The target is the S subunit of a bacterial restriction endonuclease, or possibly one domain of it. Its binding site combines an exposed strand with a neighbouring hydrophobic helix, and the binder is an 81-residue minibinder.

Target sequence: MDALTTPLPKDWQKVRLGDIAEIKRGVRITKNELDVFGKYPVVSGGVGFLGYTNNFNRYENTITIAQYGTAGYVNFQKNKFWANDVCFCVYPNKDVIKNIFLYYFLKVN

Starting binder: QINIEDREVVAPDMKELKAKIKFKTYSPEKQIKILKEIGESGDHDKFYKVLIGLDSKNEKVRKVAEKVTIKFVKKQKKYVQ

Modelled complex:
Amino acid sequence: MDALTTPLPKDWQKVRLGDIAEIKRGVRITKNELDVFGKYPVVSGGVGFLGYTNNFNRYENTITIAQYGTAGYVNFQKNKFWANDVCFCVYPNKDVIKNIFLYYFLKVN
Amino acid sequence: QINIEDREVVAPDMKELKAKIKFKTYSPEKQIKILKEIGESGDHDKFYKVLIGLDSKNEKVRKVAEKVTIKFVKKQKKYVQ
């Protein structure tokens, strides 16, 4: 069976991510703002951290999607971090979907 | 490439979750047994118990609920592009 013909399970829904979550793009960081001894990781377009910096712009328990290359990288940031401009933060509406469920859904799919 | 906002998500409808609290009254050990059974059966009608387990104050219950969540979301690939 393919995705177009498979019925949804009872009491489940198919929704657009933008309708159930705020998506917030990161802010560009320059080389001069990077510090190998910095307190906060920089989440950018790659699988790992781009580097470190002394400031943060995003809080812990945040879903991140790094849009680099052919596929995005979905991560869950347990600590404060800096989101670079190729990193998107996803903030689900708590009344609609639990963030841990959404994280695993996006990571796997 | 797909616009992030346009990504499709398949998820339980949480409007019905608030009415079903009996599972919360069970011991952690009973909750874990039930969650494992849900993971093995794949019964979507019982998934609301997994959502309750994800919010449990008991670490063992939370970890089992996460494992079951992963099993279910892997099966959801057939509903998305």

The binder's first strand pairs with target Gln13 and Val15, while its third and fourth helices cover target Trp12, Phe101, Tyr104 and Phe105. All structures and outcomes here are computed and await testing by experiment. Each mutant is compared with the incumbent, the best design so far, and residues belong to the binder unless marked as the target's.

## Mutant 1

Q76M, in the fourth helix, makes predicted affinity much higher. Gln76 lay against target Trp12 and Phe105; methionine keeps the tryptophan and reaches target Pro9 instead of the phenylalanine. A flexible, nonpolar side chain probably suits these rings better than an amide, which is costly to take out of water. This mutant becomes the incumbent.

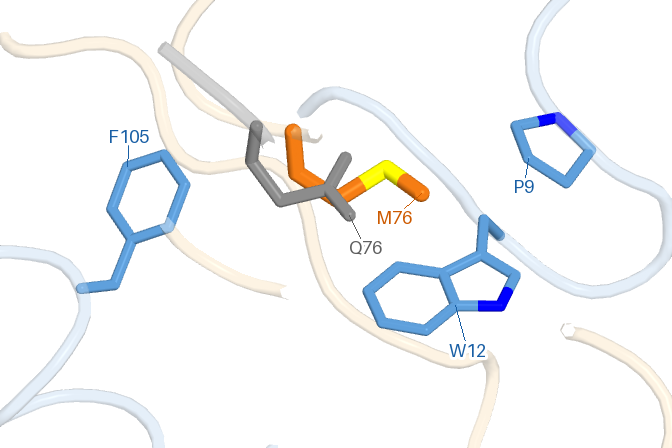
Q76M beside target Pro9, Trp12 and Phe105, with the old side chain gray, the new one orange and target residues blue. Throughout, dashed lines are the polar contacts of just the one model drawn; the text follows the consensus of the predictions, so the two can differ.

## Mutant 2

With I70P, K77Q, K78S and Y79H, the design is far less likely to bind, by the model. No reliable pose emerges. Proline may break the fourth helix where Ile70 met target Tyr104 and Val108, and the hydrogen bonds from Lys77 and Tyr79 to the target backbone are also at risk.

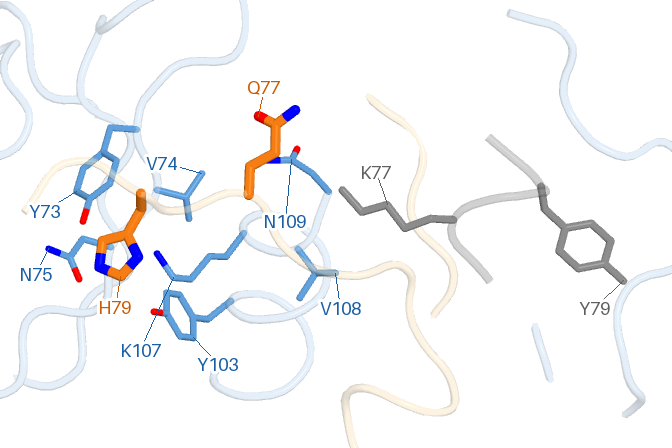
Y79H and K77Q laid onto the incumbent's pose, with target Tyr103, Lys107, Val108 and Asn109.

## Mutant 3

E5P, R7Q, L51A and E66F are together predicted to be strongly deleterious. The model cannot place this binder with confidence. Proline could disturb the backbone pairing of Glu5 with target Leu17 and Gly18, while phenylalanine cannot reproduce the hydrogen bond from Glu66 to target Tyr104.

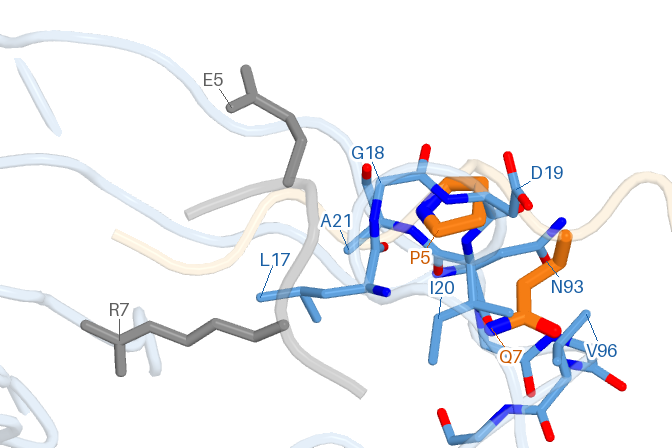
E5P and R7Q superimposed on the incumbent's pose, with target Leu17, Gly18 and Asp19.

## Mutant 4

Combining V10I, A11F, H44K and K78P gives much lower predicted affinity. Ile10 and Phe11 both touch more of the target, but Pro78 loses the backbone hydrogen bond to target Leu4, and Lys77 lets go of target Phe105. Distortion of the helix end may outweigh the added packing.

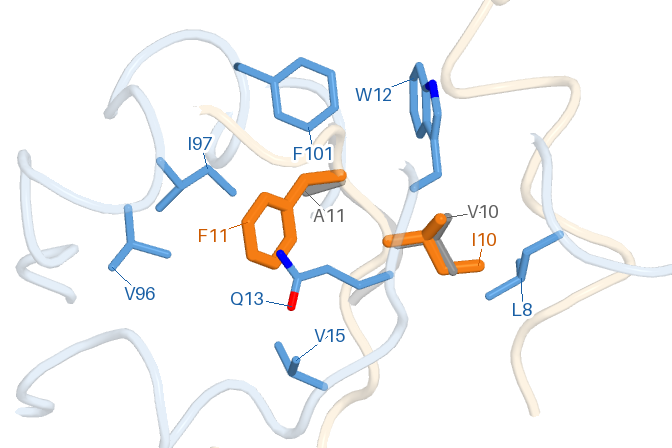
A11F and V10I among target Leu8, Trp12, Val15 and Phe101.

## Mutant 5

A11F alone is predicted to be about neutral and is not kept. Alanine touched target Ile97 and Phe101; the ring adds target Gln13, Val15, Ile20 and Val96, while Met76 loses target Pro9. Extra contacts need not bring a net gain, and the previous decline probably involves the other three mutations.

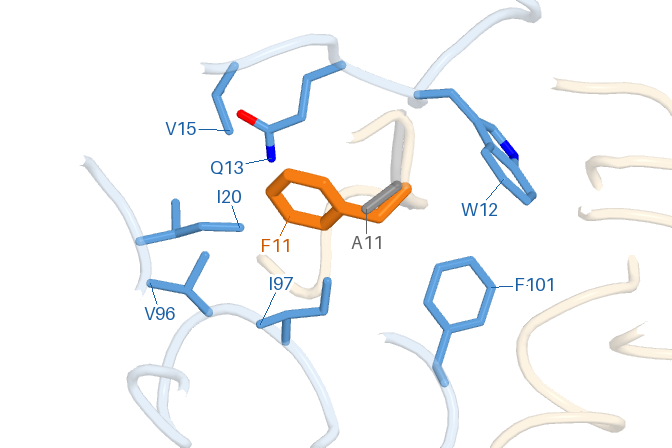
A11F with target Val15, Ile20, Val96, Ile97 and Phe101.

## Mutant 6

D6E, in the N-terminal loop, lowers predicted affinity. The longer acid keeps the salt bridge to target Arg16 and also rests against it. Elsewhere, Lys78 and Tyr79 lose target Leu4, but the local contacts do not explain the decline.

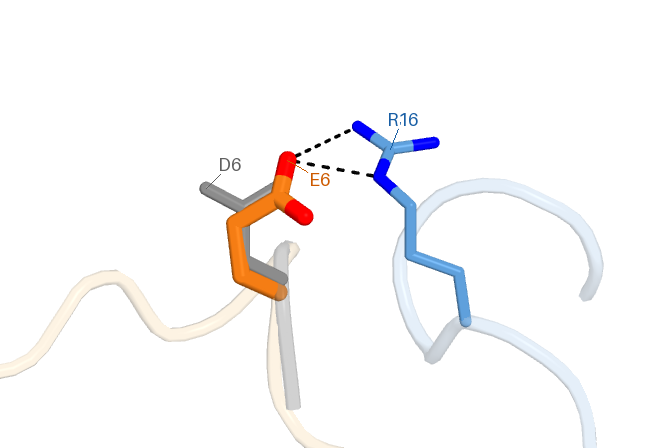
D6E next to target Arg16.

## Mutant 7

E8K, D55Q, E66L and V80A make binding far less likely, by the model. The pose becomes uncertain. Lys8 would put a positive charge beside target Lys14, Gln55 cannot keep the salt bridge to target Lys98, and Leu66 cannot hydrogen-bond to target Tyr104. Any of these could contribute.

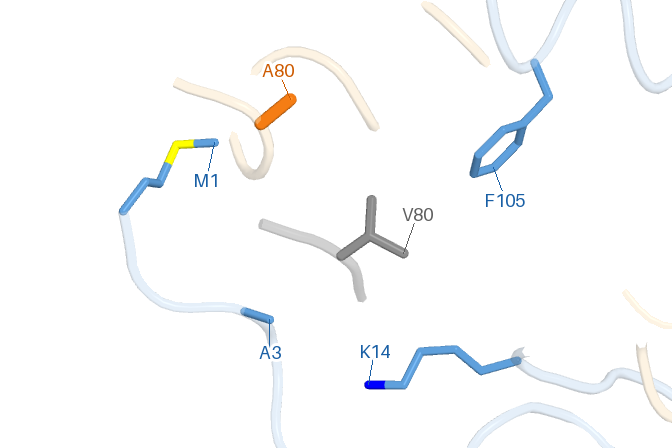
V80A placed on the incumbent's pose, with target Lys14 and Phe105.

## Mutant 8

Predicted affinity is far lower with V9W, D13N, H44L and K77M, and no dependable complex is found. Val9 sat among target Leu17, Ile20, Leu102 and Phe105, a hydrophobic pocket that may be too tight for tryptophan. The accompanying mutations prevent a firm attribution.

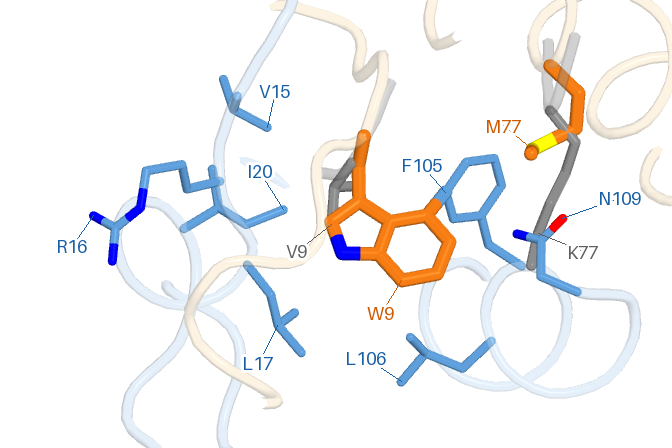
V9W and K77M with target Leu17, Ile20, Phe105 and Asn109.

## Mutant 9

The set I4A, A11Q, E66D and M76L is predicted to be highly deleterious. The binding mode is unresolved, leaving only the old contacts as clues. Alanine would shrink the packing of Ile4 against target Ile23, Ile65 and Phe88, and Gln11 would bring a polar group toward target Ile97 and Phe101.

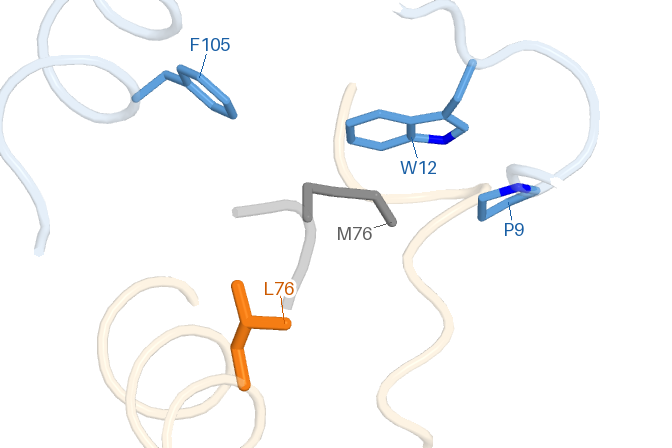
M76L overlaid on the incumbent's pose, with target Pro9, Trp12 and Phe105.

## Mutant 10

With I2K, D13I, E66K and V73L, the modelled interface deteriorates sharply. Lys66 still touches target Tyr104 but no longer hydrogen-bonds to it. Leu73 keeps valine's partners, yet Ile70 loses target Tyr104 and Phe72 loses target Trp12, suggesting that the fourth helix sits less snugly.

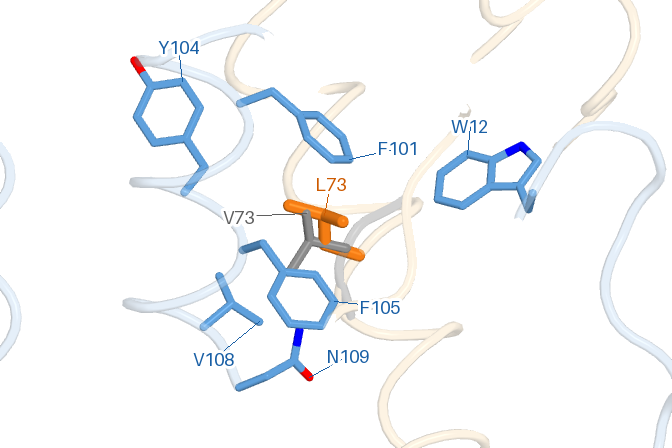
V73L facing target Phe101, Tyr104, Phe105 and Val108.

## Mutant 11

E5M, V10I, P12I and M14A lower predicted affinity. Met5 lacks the backbone bonds Glu5 made to target Arg16 and Leu17, Ala14 no longer reaches target Val96, and Ala11 loses target Ile97 and Phe101. The strand and its flanking loops appear less well seated.

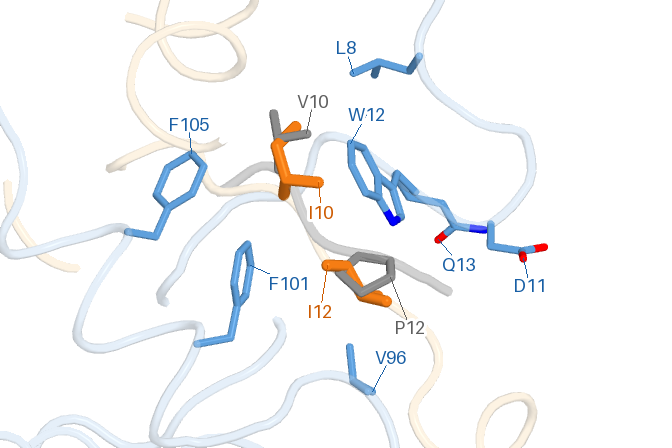
V10I and P12I near target Leu8, Trp12, Phe101 and Phe105.

## Mutant 12

E5F leaves predicted affinity essentially unchanged, so the incumbent stays. Like glutamate, phenylalanine lies against target Gly18 and Ile23, though of its backbone bonds only the one to Gly18 survives. The same bonds were lost in mutant 11, so they probably do not explain that decline alone.

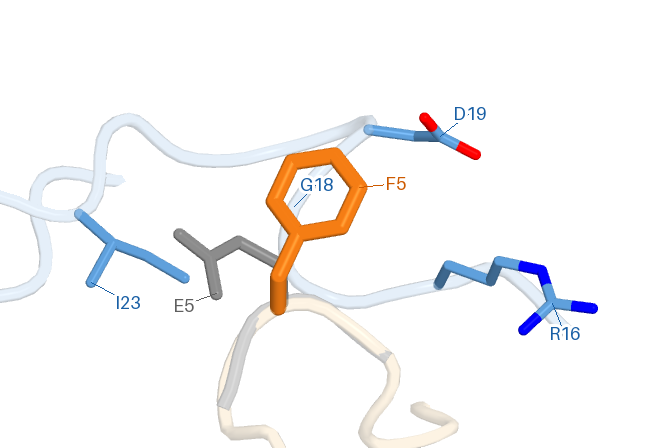
E5F beside target Arg16, Gly18 and Ile23.

## Mutant 13

With D6E, A11F, I21K and V80I, the modelled interface improves, and all four join Q76M in the new incumbent. Glu6 keeps the salt bridge to target Arg16, Phe11 fills the space among target Val15, Ile20, Val96, Ile97 and Phe101, and Ile80 adds target Asn109 to its contact with target Phe105. Position 21 has no lasting contact before or after.

Alone, D6E was predicted to be deleterious and A11F neutral. The gain may therefore come from V80I, I21K or the combination.

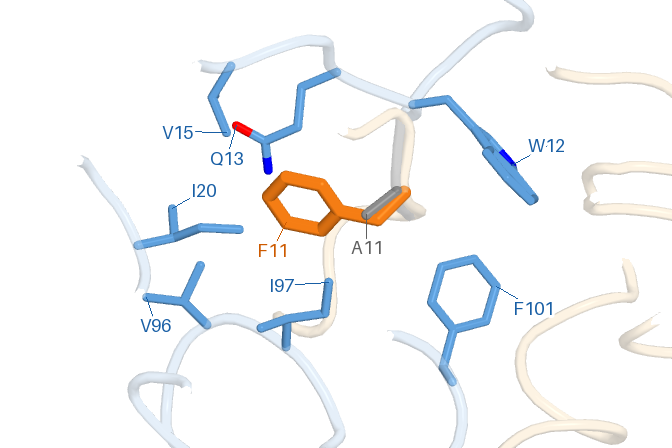
A11F surrounded by target Gln13, Val15, Ile20, Ile97 and Phe101.

## Mutant 14

V73M is predicted to be strongly deleterious. Methionine retains valine's contacts with target Phe101, Phe105 and Val108 and adds target Trp12 and Tyr104, but Thr69 loses target Phe101. The longer side chain may wedge the helices apart despite touching more residues.

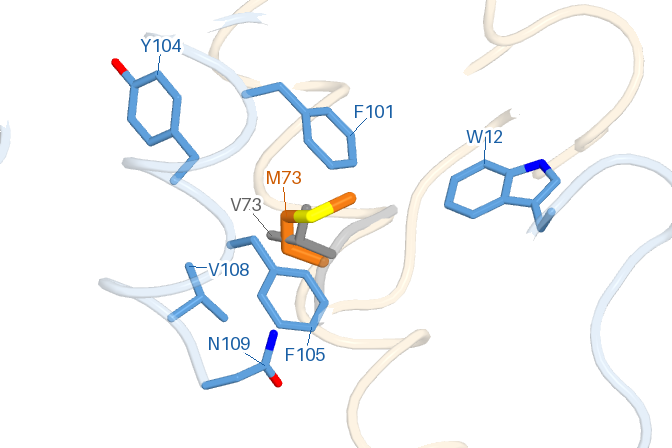
V73M against target Trp12, Phe101, Tyr104 and Phe105.

## Mutant 15

After I2K, R7Q, F11L and E66W, predicted affinity is much lower. Gln7 loses arginine's hydrogen bonds to the backbone of target Ala71 and Leu106, and Trp66 loses the one to target Tyr104. Leu11 gives up target Ile20, Val96 and Phe101, so both polar and hydrophobic losses may contribute.

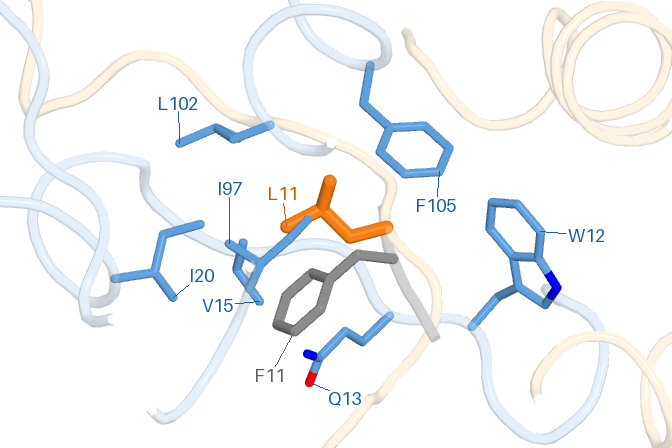
F11L with target Val15, Ile20, Ile97 and Phe105.

## Mutant 16

F11K, F47Y, E66P and Y79M leave the design far less likely to bind, by the model. Lys11 brings a charge to a hydrophobic patch and loses target Ile20, Ile97 and Phe101. Pro66 drops the hydrogen bond to target Tyr104 and may strain its helix, while Met79 loses target Pro7 and Pro9.

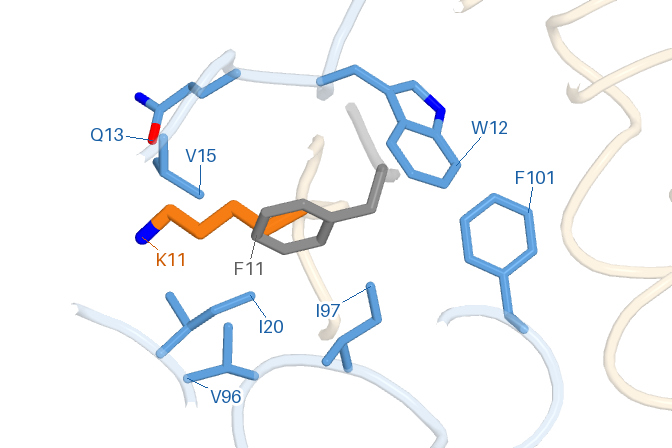
F11K near target Gln13, Val15, Val96 and Phe101.

## Mutant 17

V73R causes the modelled interface to deteriorate severely. Arginine hydrogen-bonds to target Asn109 but abandons all of valine's hydrophobic packing, and Val9 loses target Leu17 and Ile20. A long, charged side chain probably cannot fit here without shifting the binder.

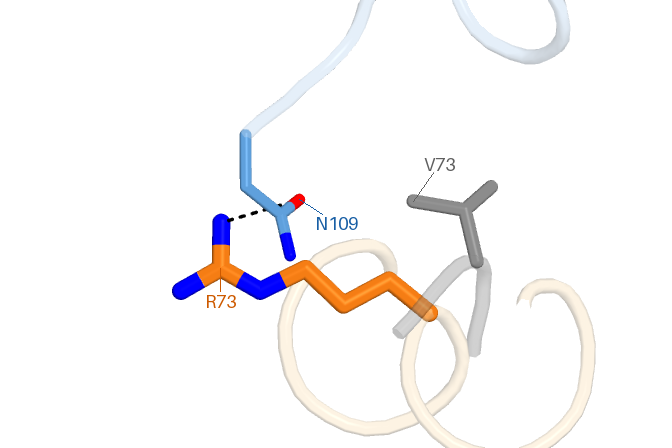
V73R with target Asn109, the old binder laid onto the new pose.

## Mutant 18

Together, I2K, F11Y, D13I and V73L are predicted to be deleterious. Tyr11 gains a hydrogen bond to target Gln13 but loses target Ile20. Leu73 loses the backbone bond to target Asn109, and Phe72 again parts from target Trp12. This resembles mutant 10, though neither isolates the leucine.

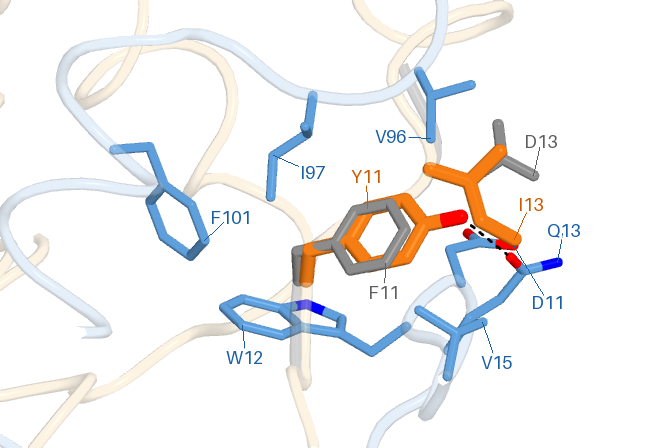
F11Y and D13I with target Asp11, Gln13, Val96 and Phe101.

## What the target wants

The best design overall is mutant 13, carrying D6E, A11F, I21K, Q76M and V80I. Its interface is confidently modelled, and its predicted affinity is much higher than the starting binder's.

Final binder: QINIEEREVVFPDMKELKAKKKFKTYSPEKQIKILKEIGESGDHDKFYKVLIGLDSKNEKVRKVAEKVTIKFVKKMKKYIQ

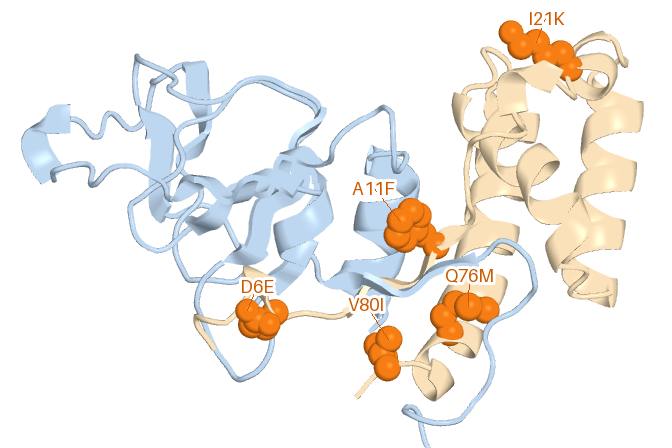
The final complex, with the target pale blue, the binder pale orange and side chains that differ from the start as orange spheres.

The predictions favor a binder that pairs its backbone with the target's exposed strand and anchors it with hydrophobic side chains: Ile4, Val9 and Phe11, although alanine at 11 does about as well in a direct comparison. Around these, Arg7 hydrogen-bonds to the target backbone, and acidic residues meet target Lys14, Arg16 and Lys98.

In the fourth helix, the clearest predicted preferences are methionine over glutamine at 76, against target Trp12, and a compact valine at 73, against target Phe101, Phe105 and Val108. Glu66 and its hydrogen bond to target Tyr104 also seem worth keeping, though that position never changes alone.

The predictions argue against longer or charged side chains at 73. Less certainly, because the mutations come in groups, they also disfavor new prolines in the fourth helix, great bulk at 9 and polar or charged groups at 11.